# A nanobody against a Planctomycetota anti-sigma factor antagonist

Target, an anti-sigma factor antagonist from Planctomycetota: MTTDSLYVTREVGDVTVVSFQQSQILDAMTIERMGTTLKALIEGKANGRFVFDFSHVTYMSSSALGMLIGLQRRILQEQAQLKLCGVRDDIMEVFRITKLDTVFDIYKDIRATTEAFRKNL

Starting nanobody (VHH), numbered sequentially along the chain: QVQLVESGGGLVQAGDSLTLSCAASGRTSSLFAMGWFRQHPGKEREFVASIILILDITYYADSVKGRFTISRDDVKNMVYLQMNSLKPEDTAVYYCAATDRFTPGKDPEKYNYWGQGTQVTVSS

Backbone model:
């Protein structure tokens, strides 16, 4: 069961893939709901393996980046793992400027993330 | 490559405090986590404490929680382990470890850089 219109989830082996459905992640109330529901998902699967797929996302506000940082803190607290993929080049540049590329484990696409998990990377 | 050098080990009495230091050099900007492990005679290395460097998230083994504190100095590329209320059971070789992998901080197999170790001996 997924939150309507925000993201869809699917299981690929032992990996939970979260695919964001909104092209622009900028509304504060939406970001708060997204963060709350994703935290609950993470808490429900201790030691879980997660992929966040941004392939449909063309813009993220600073609040959305803060939400992602909060989710990574929860991942680490749950001894889970999070891999990001599909991050558009202009968003990737923001990650580099803000040093978020050293906070998040980022891959080209879903296949690269599942390959990395298979190699226990 | 990253090199790690521990210092601060020694002989102390039960109840004493001791601070271990770990200096990191080389290509340290890509490091995700640093930590401390210890090895009792005839045993495998066990986790003591770790820190996720950019996020400042700390982890402790249950046996040291409340007595040991891990901290860092980004400018000096140093990580410290403050050990208070030491017990004879804390006697071990203490190793500094570091990793550039995005993994939980307790698994020694995920750490790819290690120091040579420093002996801590706690007498009763």
């Amino acid at each position: 069961m997924t939150t309507d219109s925000l993201y869809v989830t699917r299981e690929v082996g032992d990996v939970t893939v979260v695919s964001f459905q909104q092209s622009q992640i900028l509304d504060a109330m939406t970001i708060e709901r997204m963060g709350t529901t994703l935290k609950a998902l993470i808490e429900g699967k201790a030691n879980g393996r997660f992929v966040f797929d941004f392939s449909h996302v063309t813009y993220m506000s600073s609040s959305a980046l803060g939400m992602l940082i909060g989710l990574q803190r929860r991942i680490l607290q749950e001894q889970a793992q999070l891999k990001l993929c599909g991050v558009r080049d202009d968003i990737m540049e923001v990650f580099r400027i803000t040093k978020l590329d050293t906070v998040f484990d980022i891959y080209k696409d879903i296949r690269a993330t599942t390959e990395a998990f298979r190699k226990n990377l | 490559q990253v090199q790690l050098v521990e210092s601060g080990g020694g002989l102390v009495q039960a109840g004493d405090s001791l601070t271990l230091s770990c200096a990191a050099s080389g290509r340290t900007s890509s490091l995700f986590a640093m930590g401390w492990f210890r090895q009792h005679p005839g045993k495998e290395r066990e986790f003591v404490a770790s820190i996720i460097l950019i996020l400042d998230i700390t982890y402790y083994a249950d046996s040291v929680k409340g007595r040991f504190t891990i901290s860092r100095d980004d400018v000096k590329n140093m990580v410290y382990l403050q050990m208070n209320s030491l017990k004879p059971e804390d006697t071990a070789v203490y190793y500094c470890a570091a990793t550039d992998r995005f993994t939980p901080g307790k698994d020694p197999e995920k750490y790819n850089y290690w120091g040579q170790g420093t002996q801590v001996t706690v007498s009763s």

All structures and binding effects here are model predictions, and experiments might show something different.

## CDR contacts with target Leu76 and residues 102–105

The I57Q/F102Y variant is predicted to bind more weakly than the starting design. At the start, binder Ile57 in CDR2 rests against the target's helical Arg73 and Leu76, while binder Phe102 in CDR3 covers target Thr102, Val103, Phe104 and Asp105. Both substitutions add polarity to these contacts, which may be costly, but the variant cannot be placed reliably. The starting design remains the incumbent, the best so far.

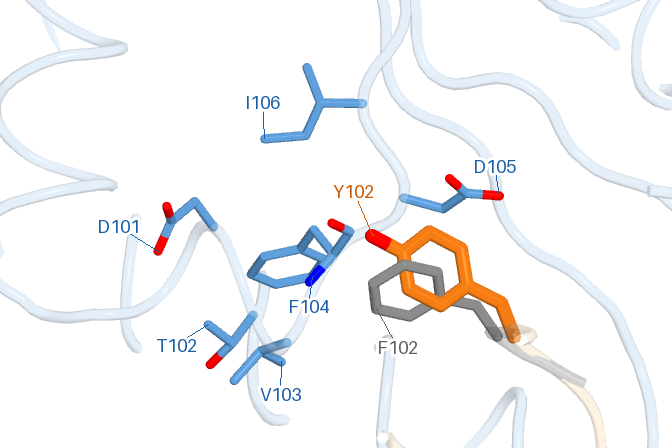
F102Y overlaid on the earlier pose near target residues 101–106, with the old side chain gray, the new one orange and the target's residues blue. The close-ups each come from a single predicted structure, whose polar contacts are dashed; the text follows the consensus of the predictions, so the two can differ.

With F32Y/I57V, computed binding goes up. In CDR1, Phe32 lies against target Leu76, whereas Tyr32 only grazes Gln72, Leu76, Thr102 and Val103. The smaller Val57 keeps Leu76 and gives up Arg73. Binder Leu55 shifts from target Val103 to Leu76, and binder Pro104 from Gln79 to Gln81. These rearrangements offer no clear explanation for the gain. Both substitutions are carried forward.

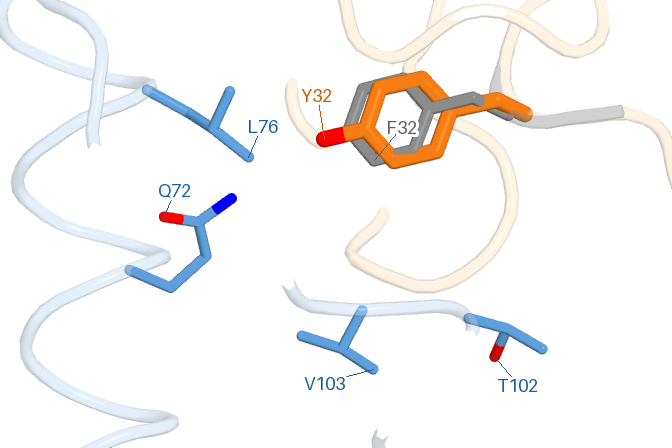
F32Y with target Gln72, Leu76, Thr102 and Val103.

F102Y/K110H is predicted to impair binding. Binder Tyr102 keeps target Phe104 and Asp105 but loses Thr102 and Val103, although Leu55 regains Val103. In CDR3, Lys110 donates a hydrogen bond to the backbone of target Asn120, while the shorter His110 finds no lasting partner. Either loss could matter, and the incumbent stays.

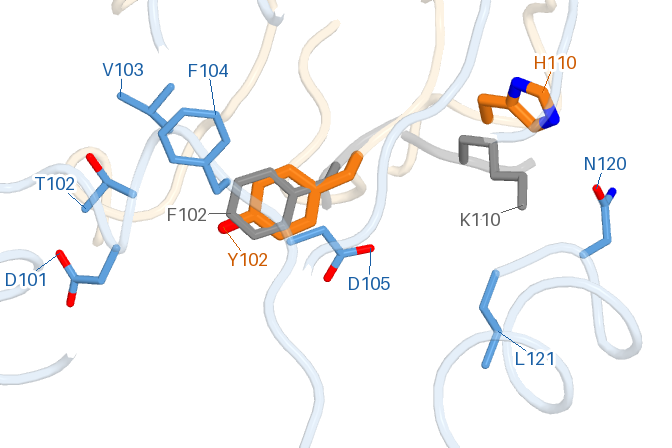
F102Y/K110H with target residues 101–105, Asn120 and Leu121.

## CDR2 along the target helix

Predicted affinity falls sharply with I54L/Y59K. In the incumbent's CDR2, Ile54 touches target Val103, and Tyr59 lies against Gln79 while hydrogen bonding to the Leu76 backbone. Leucine changes the branching at 54, and lysine replaces a rigid ring with a flexible, charged chain. With no trustworthy model of the complex, their effects cannot be separated. Neither is kept.

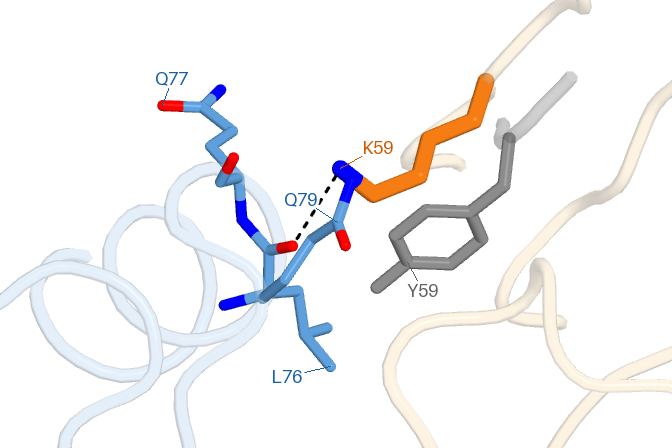
Y59K with target Leu76, Gln77 and Gln79.

Y59I/F102Y is also predicted to bind far more weakly and is set aside. An isoleucine side chain cannot make Tyr59's hydrogen bond to target Leu76, and Tyr102 again adds a hydroxyl to the ring that covers target residues 102–105. Both are plausible costs, though the variant's position on the target is uncertain.

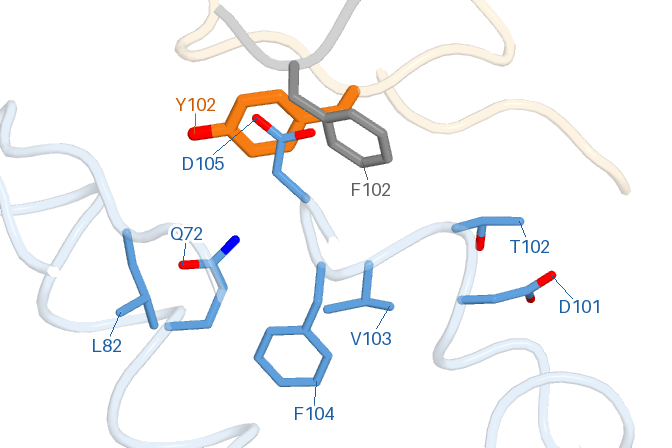
F102Y with target Gln72, Leu82 and residues 101–105.

For I52L/K110G, computed binding goes down steeply, so the incumbent stands. Binder Ile52 in CDR2 makes a nonpolar contact with target Leu76, which leucine would meet with a different shape. Glycine removes the side chain that reaches the target's Asn120 backbone. No dependable pose emerges to show which matters more.

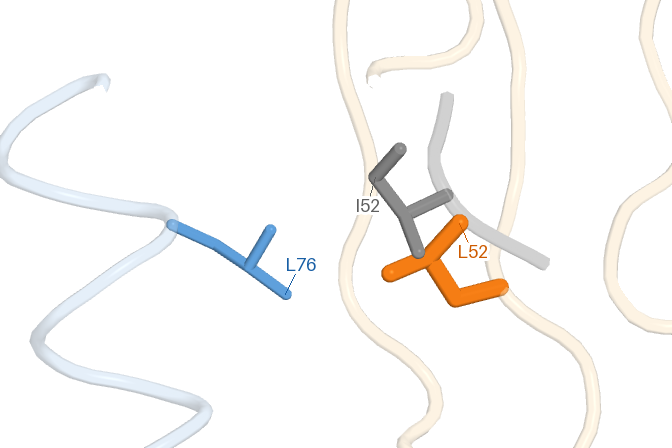
I52L beside target Leu76.

L55Q/K106S is predicted to impair binding severely and is dropped. Binder Leu55 nestles against target Arg73 and Leu76, with a backbone hydrogen bond to Arg73, and Lys106 in CDR3 hydrogen bonds to Gln79. Glutamine could keep the backbone bond but may suit the nonpolar surface poorly, and serine has much less reach than lysine. The new contacts cannot be modelled with confidence.

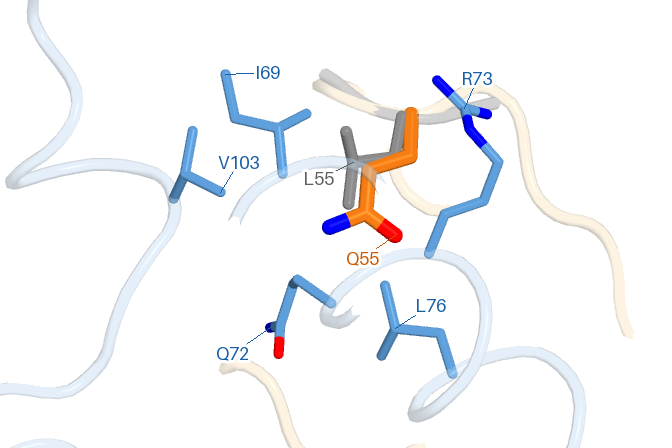
L55Q overlaid on the earlier pose, with target Ile69, Gln72, Arg73, Leu76 and Val103.

## The target's C-terminus and the Gln79 loop

The I54S/K106S/K110W variant is predicted to bind more tightly. Binder Ser54 only brushes target Thr102 and Val103, where Ile54 sat against Val103, and Ser106 lacks lysine's hydrogen bond to Gln79. Trp110 trades the hydrogen bond to the Asn120 backbone for contact with both Asn120 and Leu121, at the target's C-terminus. The broad indole ring may repay the losses, although no variant isolates it. K106S is evidently tolerable here, which casts suspicion on L55Q in the preceding variant. All three substitutions enter the incumbent.

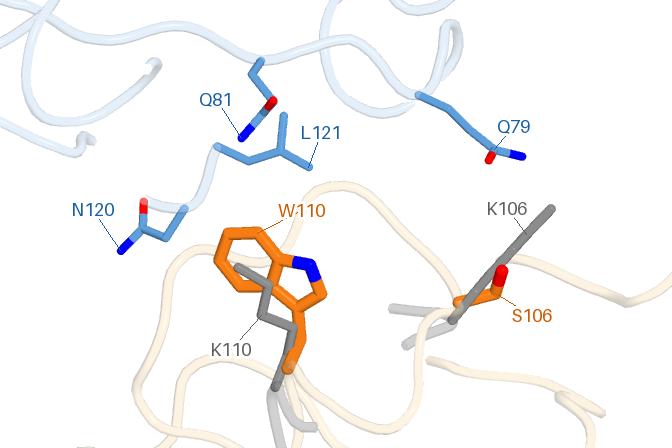
K110W and K106S with target Gln79, Gln81, Asn120 and Leu121.

With I52M/Y59H, predicted affinity falls a long way, and neither substitution is retained. Binder Ile52 and Tyr59 both contact target Leu76, and Tyr59 also bonds to its backbone and touches Gln79. A more flexible methionine and a shorter histidine may fit this patch less well, but the pose is too uncertain to tell.

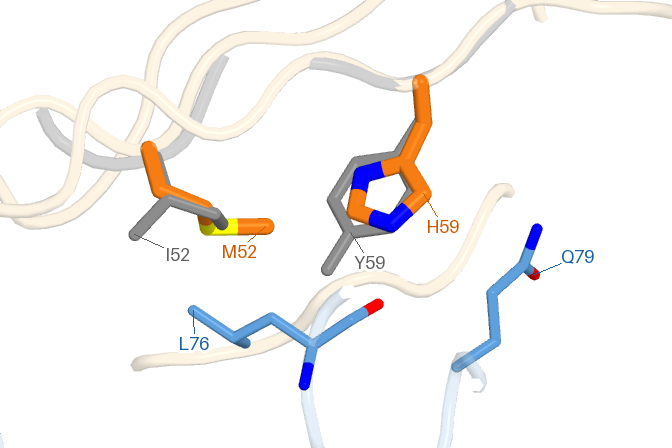
Y59H and I52M overlaid on the earlier pose, with target Leu76 and Gln79.

## Around target Gln72 and Val103

I52Y/L55I is predicted to improve binding and becomes the incumbent. Binder Tyr52 preserves the Leu76 contact and adds a hydrogen bond to target Gln79. Ile55 keeps leucine's contacts with Gln72 and Arg73, including the backbone bond, and also reaches Ile69 and Val103. Nearby, binder Tyr32 now hydrogen bonds to Gln72, and Ser54 both touches and bonds to Thr102. Together these gains seem to outweigh Tyr59's lost contact and hydrogen bond with Leu76.

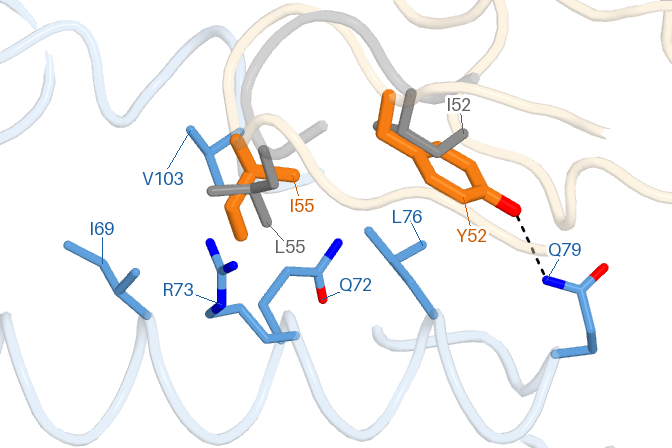
L55I and I52Y with target Ile69, Gln72, Arg73, Leu76, Gln79 and Val103.

Computed binding goes up with Y32K/I55L/R101L. Binder Lys32 loses tyrosine's bond to target Gln72 and only skims Thr102. Leu55 lets go of Ile69, and Leu101 in CDR3 has no stable contact, whereas Arg101 bonded to the target's Asn120 backbone. Ser54 also loses its bond to Thr102.

The gain appears at binder Tyr52, which exchanges its Gln79 bond for bonds to Gln72 and the Val103 backbone. Removing the ring at 32 may let Tyr52 take up this position. All three substitutions are kept.

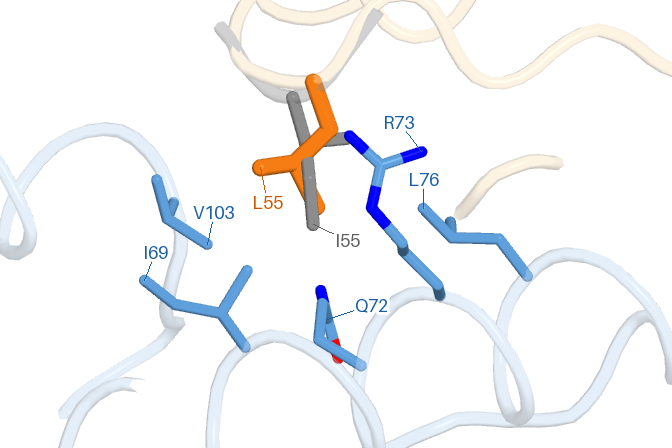
I55L with target Ile69, Gln72, Arg73, Leu76 and Val103.

Y52I/V57I/W110K, which restores three starting residues, is predicted to bind more weakly. Binder Ile52 still touches target Leu76 but has no hydroxyl for Gln72 or the Val103 backbone. Ile57 loses valine's current contact with Arg73, Lys110 touches Asn120 without Leu121, and Pro104 leaves Gln79. Hydrogen bonds gained from binder Tyr59 to the Leu76 backbone and binder Thr103 to Gln81 apparently do not compensate. The incumbent is unchanged.

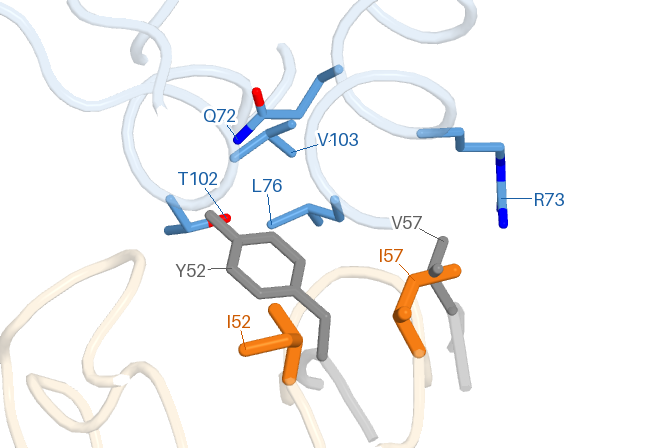
Y52I and V57I with target Gln72, Arg73, Leu76, Thr102 and Val103.

Predicted affinity falls markedly with K32Y/S106H. Binder Tyr32 reclaims the hydrogen bond to target Gln72, and His106 bonds to Gln79, which Ser106 already did through its backbone. Meanwhile Tyr52 loses both its hydrogen bonds, and binder Phe102 loses target Val103. This suggests that the two tyrosines compete for Gln72, so that a new bond can displace more valuable ones, though His106 may share the responsibility. Lys32 and Ser106 stay.

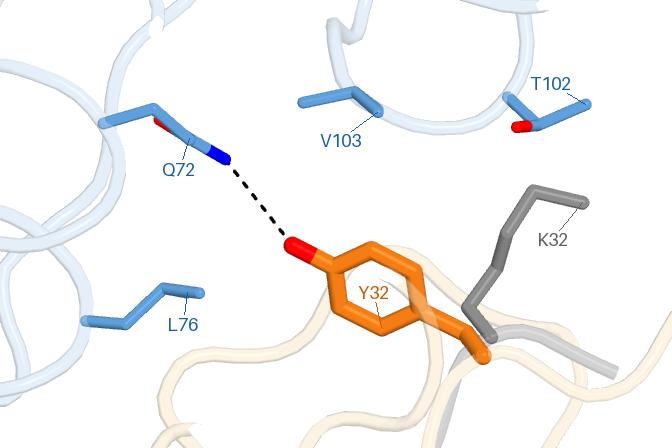
K32Y with target Gln72, Leu76, Thr102 and Val103.

## The interface rim and the Leu76 patch

Y59N/W110Y leaves computed binding about the same. Binder Asn59 keeps tyrosine's contact with target Gln79 and adds a hydrogen bond to the Leu76 backbone, so a ring is not essential here. The smaller Tyr110 touches Asn120 but not Leu121, and Tyr52 loses its Gln72 bond. Gains and losses may cancel, and the incumbent is retained.

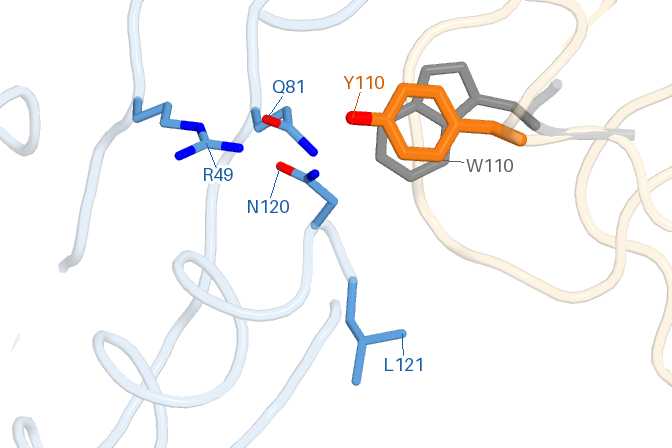
W110Y with target Arg49, Gln81, Asn120 and Leu121.

K32R/P104F is predicted to improve binding. Binder Arg32 settles against target Thr102, which lysine only skimmed. In CDR3, the binder's new Phe104 contacts target Leu76, whereas Pro104 touched Gln79. An aromatic ring is a natural partner for leucine, although the fuller contact at 32 could contribute too. Both substitutions are adopted.

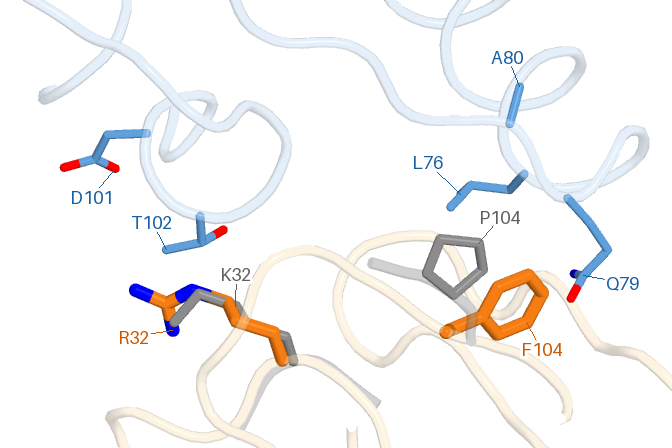
P104F and K32R with target Leu76, Gln79, Ala80, Asp101 and Thr102.

Y52W/L55R/Y59W is predicted to bind much more weakly, and no credible pose is found. Tryptophan at binder position 52 lacks the hydroxyl suited to target Gln72 and the Val103 backbone. Arg55 would bring positive charge beside target Arg73, and Trp59 adds bulk near Gln79. Any of these could be responsible, and none is kept.

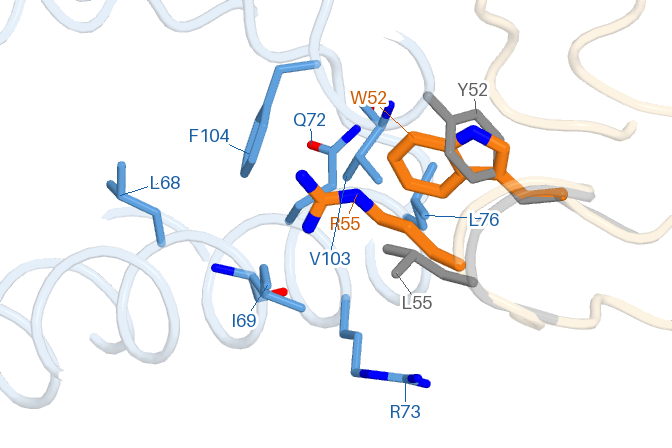
L55R and Y52W overlaid on the earlier pose, with target Ile69, Gln72, Arg73, Leu76, Val103 and Phe104.

## What this target wants from a binder

The best design overall is the incumbent produced by K32R/P104F. It has a confidently modelled interface and is predicted to bind far more tightly than the starting nanobody.

Its sequence: QVQLVESGGGLVQAGDSLTLSCAASGRTSSLRAMGWFRQHPGKEREFVASIYLSLDVTYYADSVKGRFTISRDDVKNMVYLQMNSLKPEDTAVYYCAATDLFTFGSDPEWYNYWGQGTQVTVSS

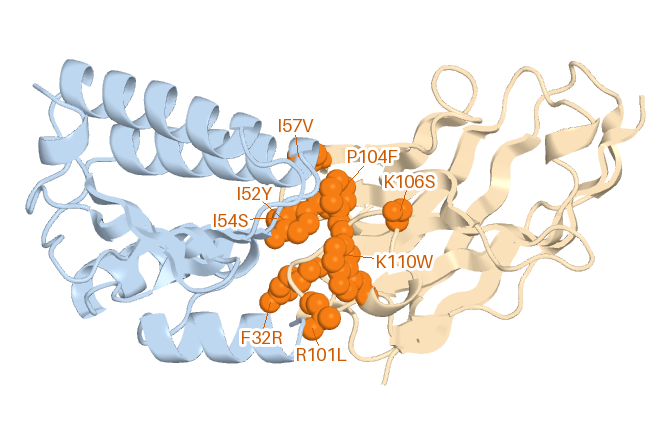
The whole final complex, with the target pale blue, the binder pale orange and side chains that differ from the start shown as orange spheres.

The predictions favor nonpolar cover for target Leu76, supplied by binder Tyr52, Val57 and Phe104. Tyrosine suits position 52 because it can also hydrogen bond to Gln72 and the Val103 backbone. Position 55 favors leucine or isoleucine against Gln72, Arg73 and Val103, with its backbone bonded to Arg73. Binder position 102 favors phenylalanine across target residues 102–105.

Around this core, the favored residues are Arg32 against target Thr102, a small polar Ser54 bonded to the Thr102 backbone, and Tyr59, or possibly asparagine, against Gln79. Trp110 arrives with a predicted gain, but its C-terminal contacts are not evident in the final model, so its role is less certain.

The predictions argue against Tyr32 once Tyr52 holds Gln72, against tyrosine at 102, and against glutamine or arginine at 55. Leucine, methionine or tryptophan at 52, and lysine, isoleucine, histidine or tryptophan at 59, appear only in variants with large predicted losses. Every variant combines substitutions, so each of these preferences is an inference.